Engineer: The target is Cys-tRNA(Pro)/Cys-tRNA(Cys) deacylase from Chloroflexota.

Target sequence: MVANNITRLLDAKKIPYTAYELPAEKLGAVETAQLLNIPLDQVYKTIVVKREGKGKPILAVVPGSTEVDLKLLAKAVDEKKLHLPTEHEAELLTGLQVGGISPLALINKGFQVVVDESAKGFREIHISGGRRGLNIRMSVEALVSLTNARFEPISHQQ

Starting nanobody, numbered sequentially along the chain: QVQLQESGGGLVQPGGSLRLSCAASGFTFSSYSMSWVRQAPEKGLEWVSTILGDGSKKYYKDSVKGRFTVSRDNAKNTLYLQMNSLKPEDAAQYYCARSVLVYDRRGGAIYDLRGQGTQVTVSS

Folding the sequences together gives this model.
């Protein structure tokens, strides 16, 4: 078994999932969808977003083909202004590599998770499994339950 | 019917070369990423290489980079693996697979679709 903390968590909670091994590189959403042979709109990425003041970062889960709308996200979490960290900062804040950031790896770490409302259109989506090369397909309902996330309109097209 | 058939394996000395082929039928070959995976005795399945459907990008396990080259001919529905500078560690049953490795809950690797495999033996 390719086991990590995320697959162990899902197994322990008896949550159905499918794990996929991709090349261990920083893959974009288009490449990921092509490698998985699935529609692009089912591939979601997790973006770390800093609050301006004190407080833990926000994890924004959005379609990989979109970007986080910082104004919409700020409204959704009652912040005046949000900041995108550098890749180095994101790695420091999470302890994870960019390209492998997952809300499932950060459960109970105080991060607020917001899932773009587009995910309501799917029963399952694909997210990172906590490291480059590991992709997890799982139910949106289970993801939201595990992370205490809520749905908000937080993405925009490029 | 959907089928994958590997060929081109054999016995080779260390440092030698082999070219594997995988004939695909029963599906739109050019629409799928394709992978080479291998299995040595008493070892799990190991990913080797992947190529996107249009051939535009190729990925390799670190231990084979610079020695192996994956390619495809979409007009002939054929996937290839050119293996150069072969090492004893490369000896395995090689399979072509549609898509990437998929893991079940018990930690076993499974494939969406794969062929019967072709044996590569490296010995002096």
């Amino acid at each position: 078994m390719v086991a990590n903390n995320i697959t162990r968590l899902l197994d322990a909670k008896k949550i159905p999932y499918t794990a996929y091994e991709l090349p261990a590189e920083k893959l974009g959403a288009v490449e990921t969808a092509q490698l998985l042979n699935i529609p692009l709109d089912q591939v979601y990425k997790t973006i770390v977003v800093k609050r301006e003041g004190k407080g833990k970062p926000i994890l924004a889960v959005v379609p990989g083909s979109t970007e986080v709308d910082l104004k919409l996200l700020a409204k959704a979490v009652d912040e005046k202004k949000l900041h995108l960290p550098t890749e180095h900062e994101a790695e420091l804040l999470t302890g994870l590599q960019v390209g492998g950031i997952s809300p499932l790896a950060l459960i109970n770490k105080g991060f607020q998770v917001v899932v773009d409302e587009s995910a309501k259109g799917f029963r399952e989506i694909h997210i990172s499994g906590g490291r480059r090369g590991l992709n997890i397909r799982m139910s949106v309902e289970a993801l939201v339950s595990l992370t205490n996330a809520r749905f908000e309109p937080i993405s925009h097209q490029q | 019917q959907v089928q994958l058939q590997e060929s081109g394996g054999g016995l080779v000395q260390p440092g030698g070369s082999l070219r594997l082929s995988c004939a695909a039928s029963g599906f739109t070959f050019s629409s799928y990423s394709m992978s080479w995976v291998r299995q040595a005795p008493e070892k799990g399945l190991e990913w080797v290489s992947t190529i996107l459907g249009d051939g535009s990008k190729k990925y390799y396990k670190d231990s084979v980079k610079g020695r192996f080259t994956v390619s495809r001919d979409n007009a002939k529905n054929t996937l290839y693996l050119q293996m150069n500078s072969l090492k004893p560690e490369d000896a395995a049953q090689y399979y072509c697979a549609r898509s990437v490795l998929v893991y079940d809950r018990r930690g076993g690797a499974i494939y969406d679709l794969r062929g019967q495999g072709t044996q590569v033996t490296v010995s002096s």

Analyst: Nothing here has been measured; all structures and effects on binding are a model's predictions.

Engineer: What does R105→S in the binder's CDR3 do?

Analyst: It is expected to enhance affinity, and the variant becomes the running best. The arginine only grazes target D11 and the stretch from K14 to Y17. Serine settles against target Y17, pairing backbone to backbone with it and making a further hydrogen bond to its main chain. Binder R106 also comes to rest on target P16, though near the like charge of target R123. The smaller side chain probably lets the backbones approach each other.

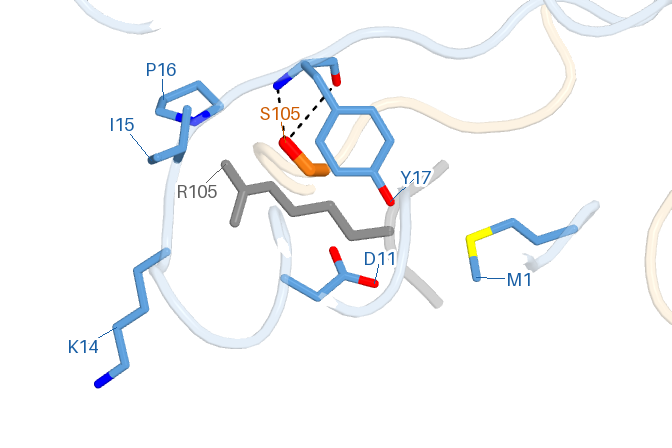
Binder R105→S beside target D11, P16 and Y17, with the old side chain gray, the new one orange and target residues blue. Only one of the repeated predictions is pictured each time, with dashes for its possible hydrogen bonds; a bond that most other predictions lack is treated as absent in the text.

Engineer: How about Y103→F in the same loop?

Analyst: The modelled interaction gets weaker, so tyrosine stays. It lies against target M1 and Y17 while its backbone hydrogen-bonds to that of target A19. Phenylalanine lacks only the hydroxyl, but the variant cannot be placed reliably, which leaves the cause unclear.

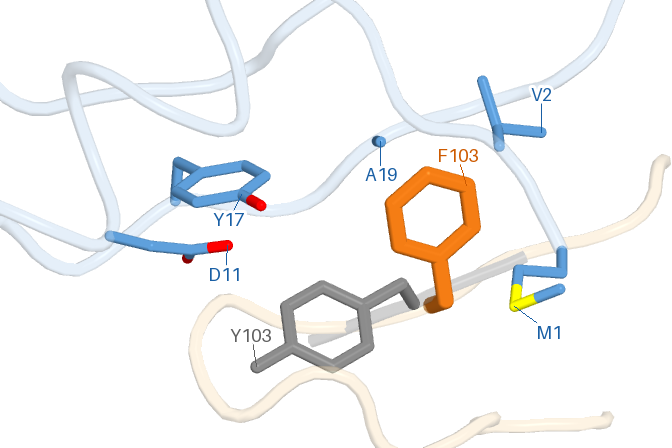
Binder Y103→F with target M1, Y17 and A19.

Engineer: What happens with S33→R + V100→I?

Analyst: The pair is far inferior by the score and is dropped. In CDR1, binder S33 hydrogen-bonds to the backbone of target Q34, touches L35 and bonds to N37 through its own backbone. In CDR3, V100 contacts target E21. The variant has no dependable pose. Arginine may be too long for the serine's site, but the two mutations cannot be judged separately.

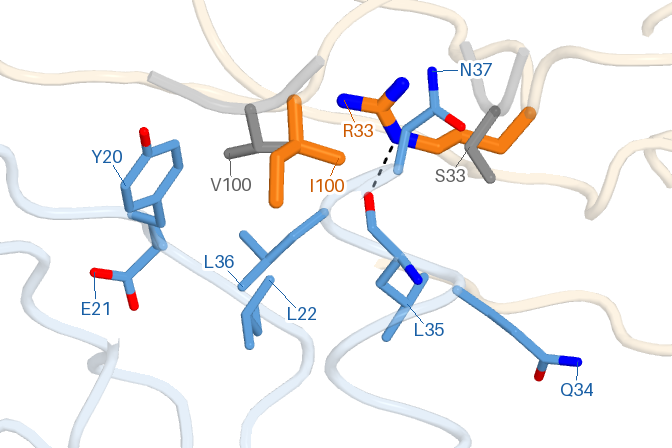
Binder S33→R + V100→I with target E21, Q34, L35 and N37.

Engineer: And Y59→F in CDR2?

Analyst: That is expected to reduce affinity, and the running best stands. Tyrosine rests on target P23, E31 and L35 and hydrogen-bonds to E31. Phenylalanine still covers P23 and L35 and reaches target E25 and L27, but loses E31. Elsewhere, binder S33 gains hydrogen bonds and binder R98 loses its bond to target N37. The hydroxyl's link to the glutamate seems worth more than the new packing.

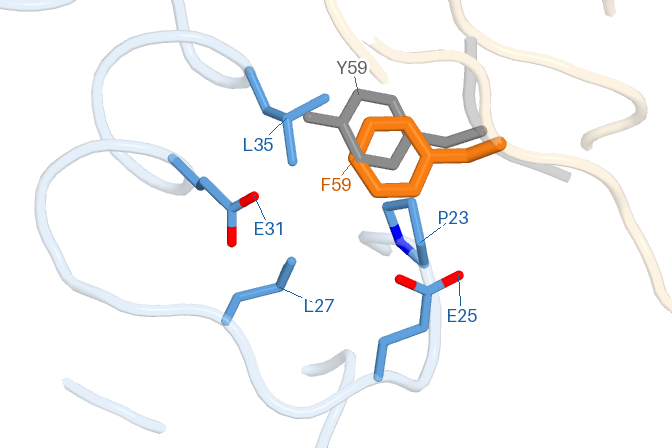
Binder Y59→F among target P23, E25, L27, E31 and L35.

Engineer: How does V102→A in CDR3 fare?

Analyst: The modelled interaction gets stronger, so alanine is carried forward. Valine touches target M1, V2, Y20 and E21 and pairs with the backbone of A19, whereas alanine keeps only Y20. Meanwhile binder V100 gains target L35, binder S105 trades a hydrogen bond for contact with target P16, and binder R106 leaves target P16 and R123. Less bulk may let the loop sit more comfortably and ease that charge repulsion.

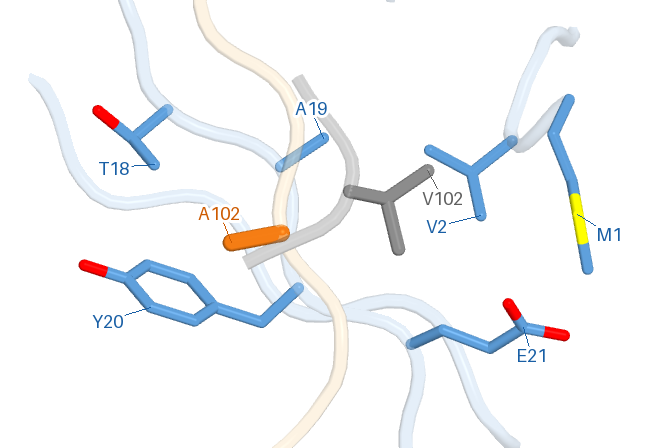
Binder V102→A with target M1, V2, A19, Y20 and E21.

Engineer: What about S33→G?

Analyst: It is expected to reduce affinity sharply, and serine stays. In the running best, serine hydrogen-bonds to the backbone of target Q34, and its own backbone bonds to target N37. With glycine, the binder's placement is uncertain. Losing the hydroxyl and loosening CDR1 could both contribute.

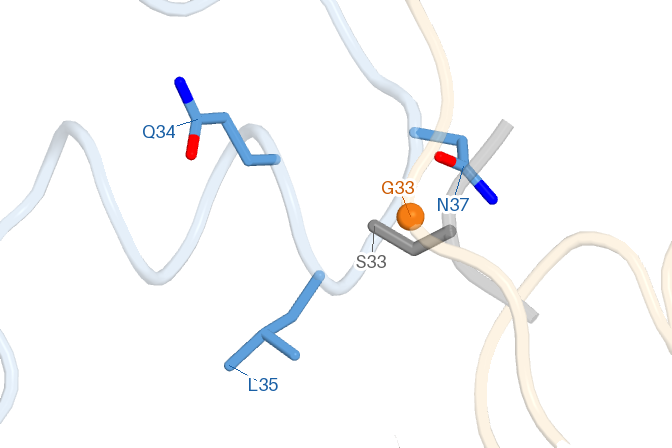
Binder S33→G next to target Q34, L35 and N37.

Engineer: What comes of K57→Y in CDR2?

Analyst: The variant is inferior by the score and is set aside. Lysine forms a salt bridge with E31 on a target helix, while tyrosine merely brushes target E25. Binder Y59 also loses its hydrogen bond and packing with E31, although binder S105 regains a bond to target Y17. The positive charge may both complement the glutamate and hold it in place for Y59.

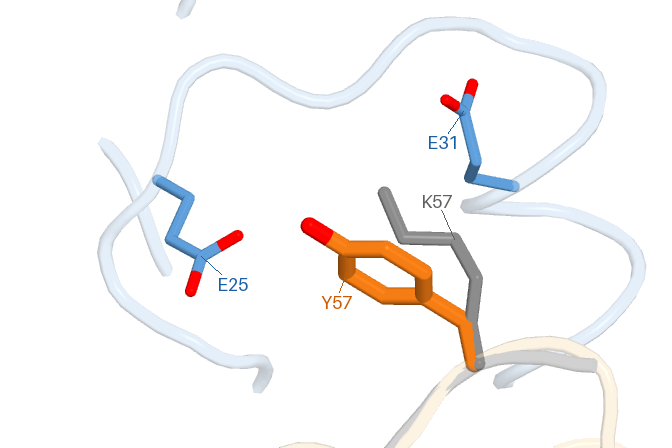
Binder K57→Y with target E25 and E31.

Engineer: How does Y59→T compare with the running best?

Analyst: The modelled interaction gets much weaker, so the mutation is not kept. Tyrosine spans target P23, E25, E31 and L35, hydrogen-bonding to E31, and no trustworthy pose emerges with threonine. Threonine has a hydroxyl too, but is presumably too short to deliver it or to cover the same surface.

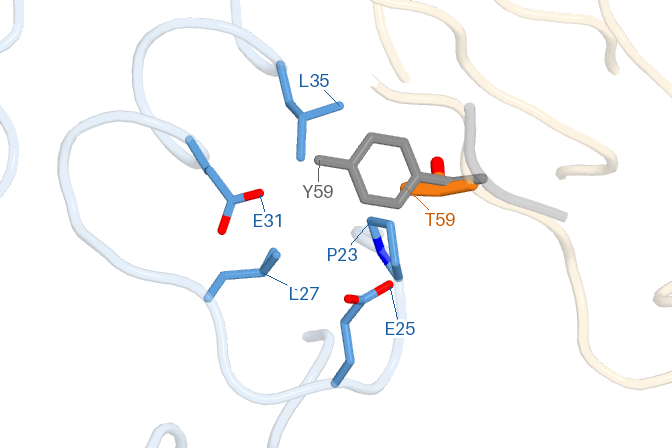
Binder Y59→T with target P23, E25, E31 and L35.

Engineer: And Y59→K?

Analyst: It is far inferior by the score, and tyrosine remains. Lysine keeps contact with target P23 and makes salt bridges to E25 and E31, yet it gives up the ring's contact with target L35, which binder V100 loses as well. Charge pairing apparently cannot replace an aromatic ring on this partly hydrophobic patch, perhaps because charged groups pay heavily to shed water.

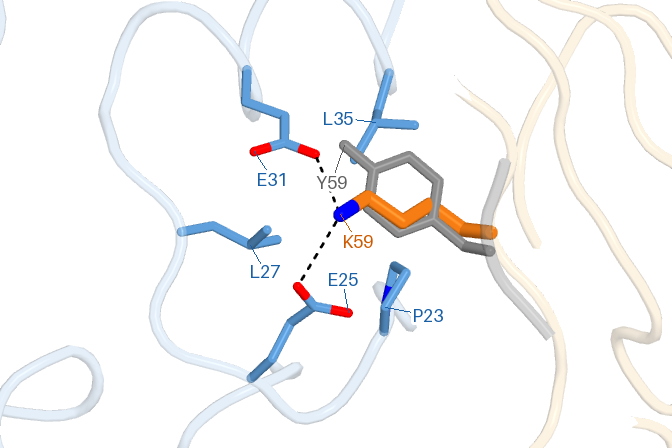
Binder Y59→K with target P23, E25, E31 and L35.

Engineer: What does S33→Q + V100→Y give?

Analyst: Together they are expected to reduce affinity greatly, and neither is retained. Binder S33 hydrogen-bonds with target Q34 and N37, and binder V100 nestles among target Y20, L22 and L35. Both replacements are larger, so crowding is plausible, but the pose is too uncertain to show it, and either could be responsible.

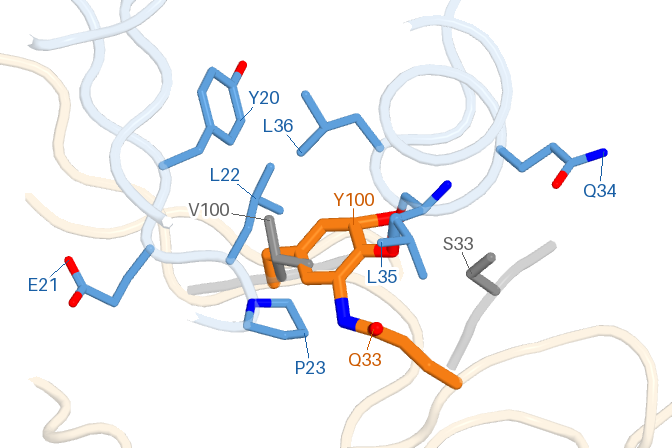
Binder S33→Q + V100→Y with target Y20, L22, Q34 and L35.

Engineer: What is the effect of S99→G in CDR3?

Analyst: This variant is superior by the score and becomes the running best. Serine has only a glancing contact with target N37, and glycine just skims L35 and N37, so local contacts explain little. Farther along, binder S105 recovers a hydrogen bond to the backbone of target Y17. Glycine's backbone freedom may help CDR3 line up with the target.

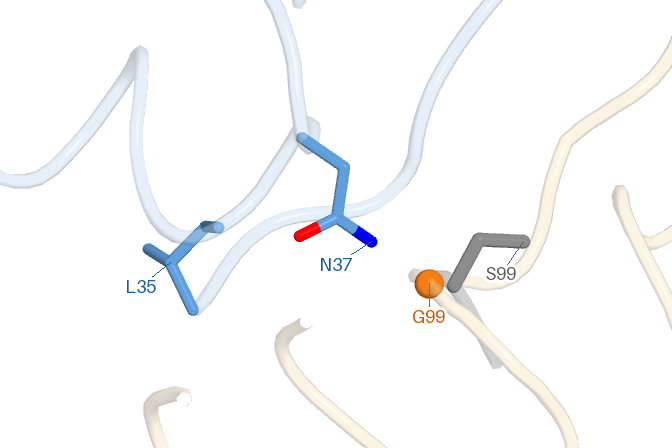
Binder S99→G near target L35 and N37.

Engineer: How about G108→N, also in CDR3?

Analyst: Predicted affinity is essentially unchanged, so the running best keeps glycine. Neither residue makes a lasting contact with the target. Binder S33 picks up a hydrogen bond to the backbone of target Q34, without evident benefit.

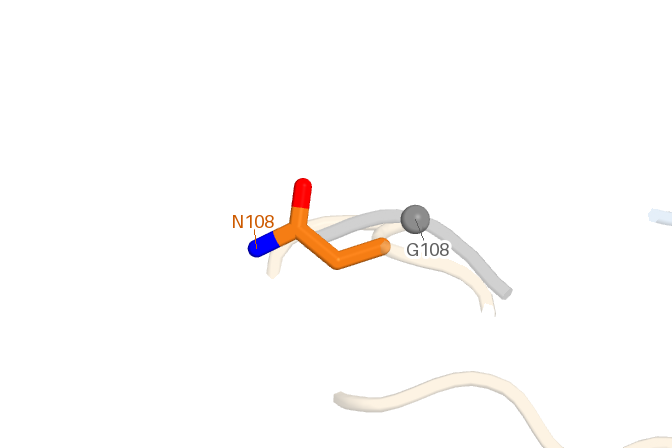
Binder G108→N, with no target residue near enough to be drawn.

Engineer: What does Y103→F do on the present running best?

Analyst: It is about level by the score, and tyrosine is retained. Both rings lie on target M1, and both residues pair with the backbone of target A19, though phenylalanine loses contact with target E21. The same mutation was unfavorable before V102→A and S99→G, so the hydroxyl's value appears to depend on the surrounding loop.

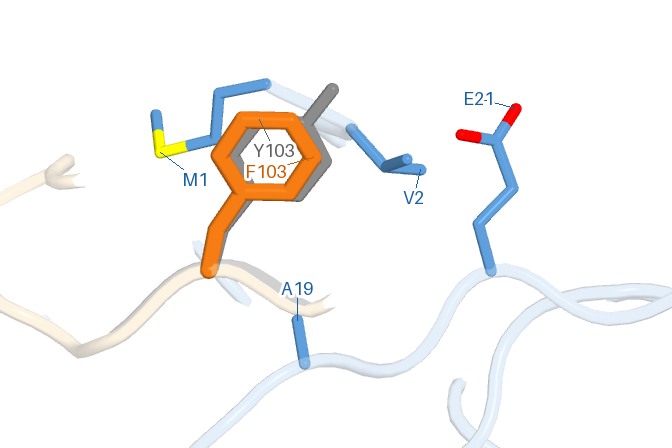
Binder Y103→F with target M1, A19 and E21.

Engineer: And G108→N + Y111→F?

Analyst: The modelled interaction gets much stronger, and both mutations join the running best. Neither CDR3 position holds a steady target contact before or after. Binder S33 gains a hydrogen bond to the backbone of target Q34 while losing bonds to L35 and N37, and binder Y103 loses target E21. These shifts do not explain so large a gain. Since G108→N alone made no clear difference, Y111→F or the combination is the likely source, possibly through the loop's shape.

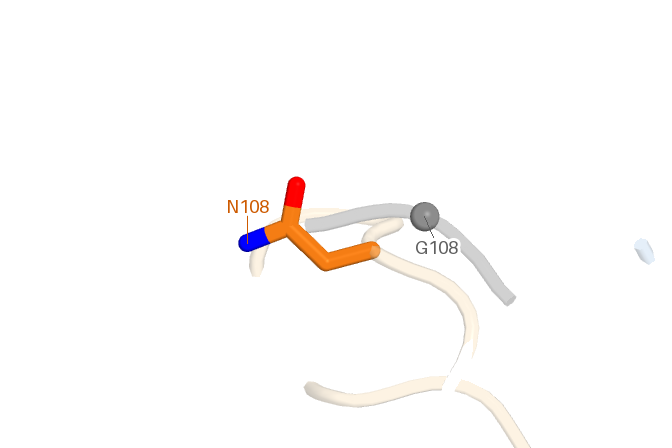
Binder G108→N from this pair, with no target residue within drawing range.

Engineer: What happens with Y103→W?

Analyst: The modelled interaction stays about as strong, so tyrosine stays too. Tryptophan preserves the contact with target M1 and the backbone pairing with A19, and adds packing and a hydrogen bond with target E21. The additions bring no clear advantage, suggesting that an aromatic ring and the backbone bond are enough in this setting.

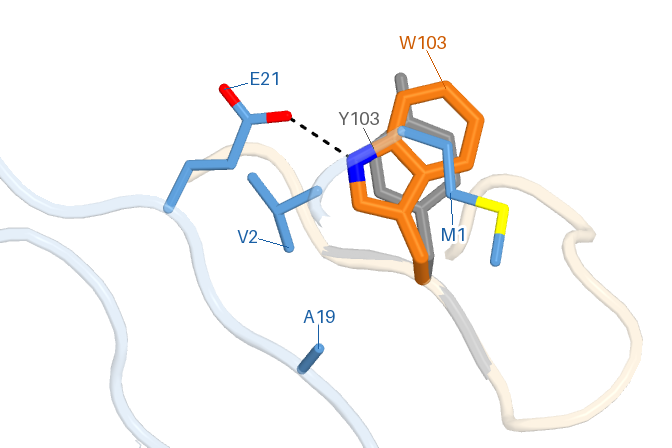
Binder Y103→W with target M1, A19 and E21.

Engineer: How does V100→I + D104→G fare?

Analyst: The pair is expected to reduce affinity and is not adopted. Isoleucine keeps valine's contacts with target Y20 and L22 and adds L35. Binder D104 only skirts target Y17 and T18, and glycine skirts Y17 alone. Binder Y59 also loses target E25. Extra bulk at 100 or extra flexibility at 104 might unsettle the loop, but neither mutation appears alone.

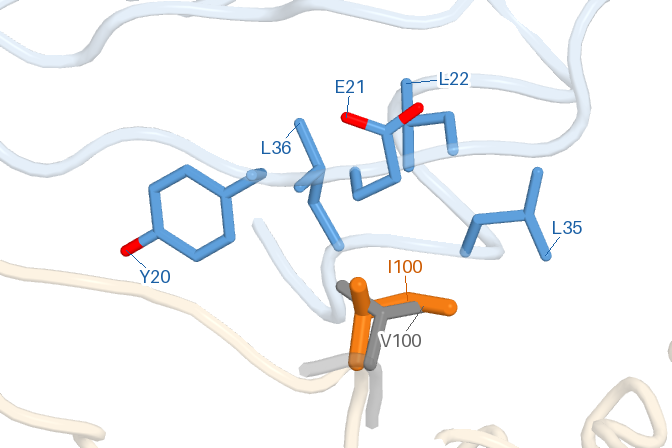
Binder V100→I with target Y20, L22 and L35.

Engineer: Which design is best overall?

Analyst: The one carrying S99→G + V102→A + R105→S + G108→N + Y111→F. It is far superior to the start by the score, and its interface is predicted with confidence.

Its sequence: QVQLQESGGGLVQPGGSLRLSCAASGFTFSSYSMSWVRQAPEKGLEWVSTILGDGSKKYYKDSVKGRFTVSRDNAKNTLYLQMNSLKPEDAAQYYCARGVLAYDSRGNAIFDLRGQGTQVTVSS

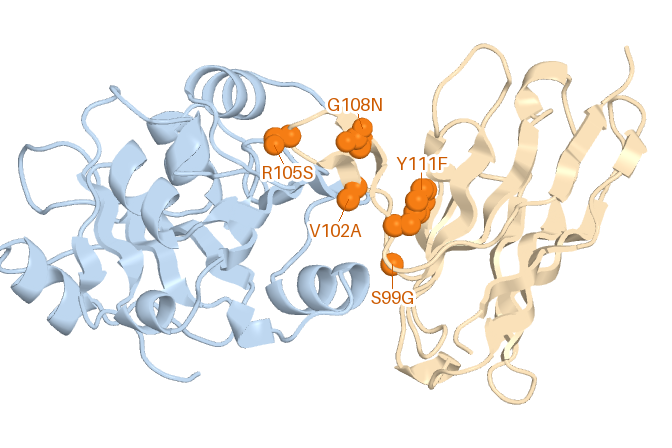
The whole final complex, with the target pale blue, the binder pale orange and side chains that differ from the start as orange spheres.

Engineer: What does this target want from a binder?

Analyst: The predictions favor a CDR3 that pairs backbone to backbone with the target, joining binder L101, Y103 and S105 to target E21, A19 and Y17 respectively. Small residues suit binder positions 99, 102 and 105, with valine at 100 against target Y20 and L22 and an aromatic ring at 103 against target M1. Binder N108 and F111 are favored together despite lacking steady contacts.

Around the target helix, the predictions favor binder S33 for hydrogen bonds to target Q34 and N37, binder K57 for a salt bridge to target E31, and binder Y59 for both its ring and its hydroxyl. Binder Y32, W47, T50 and L52 add packing, though no variant probes them. They argue against replacing serine at 33, losing the charge at 57, swapping out tyrosine at 59, and the paired mutations that enlarge 100. Added contacts alone do not guarantee higher predicted affinity.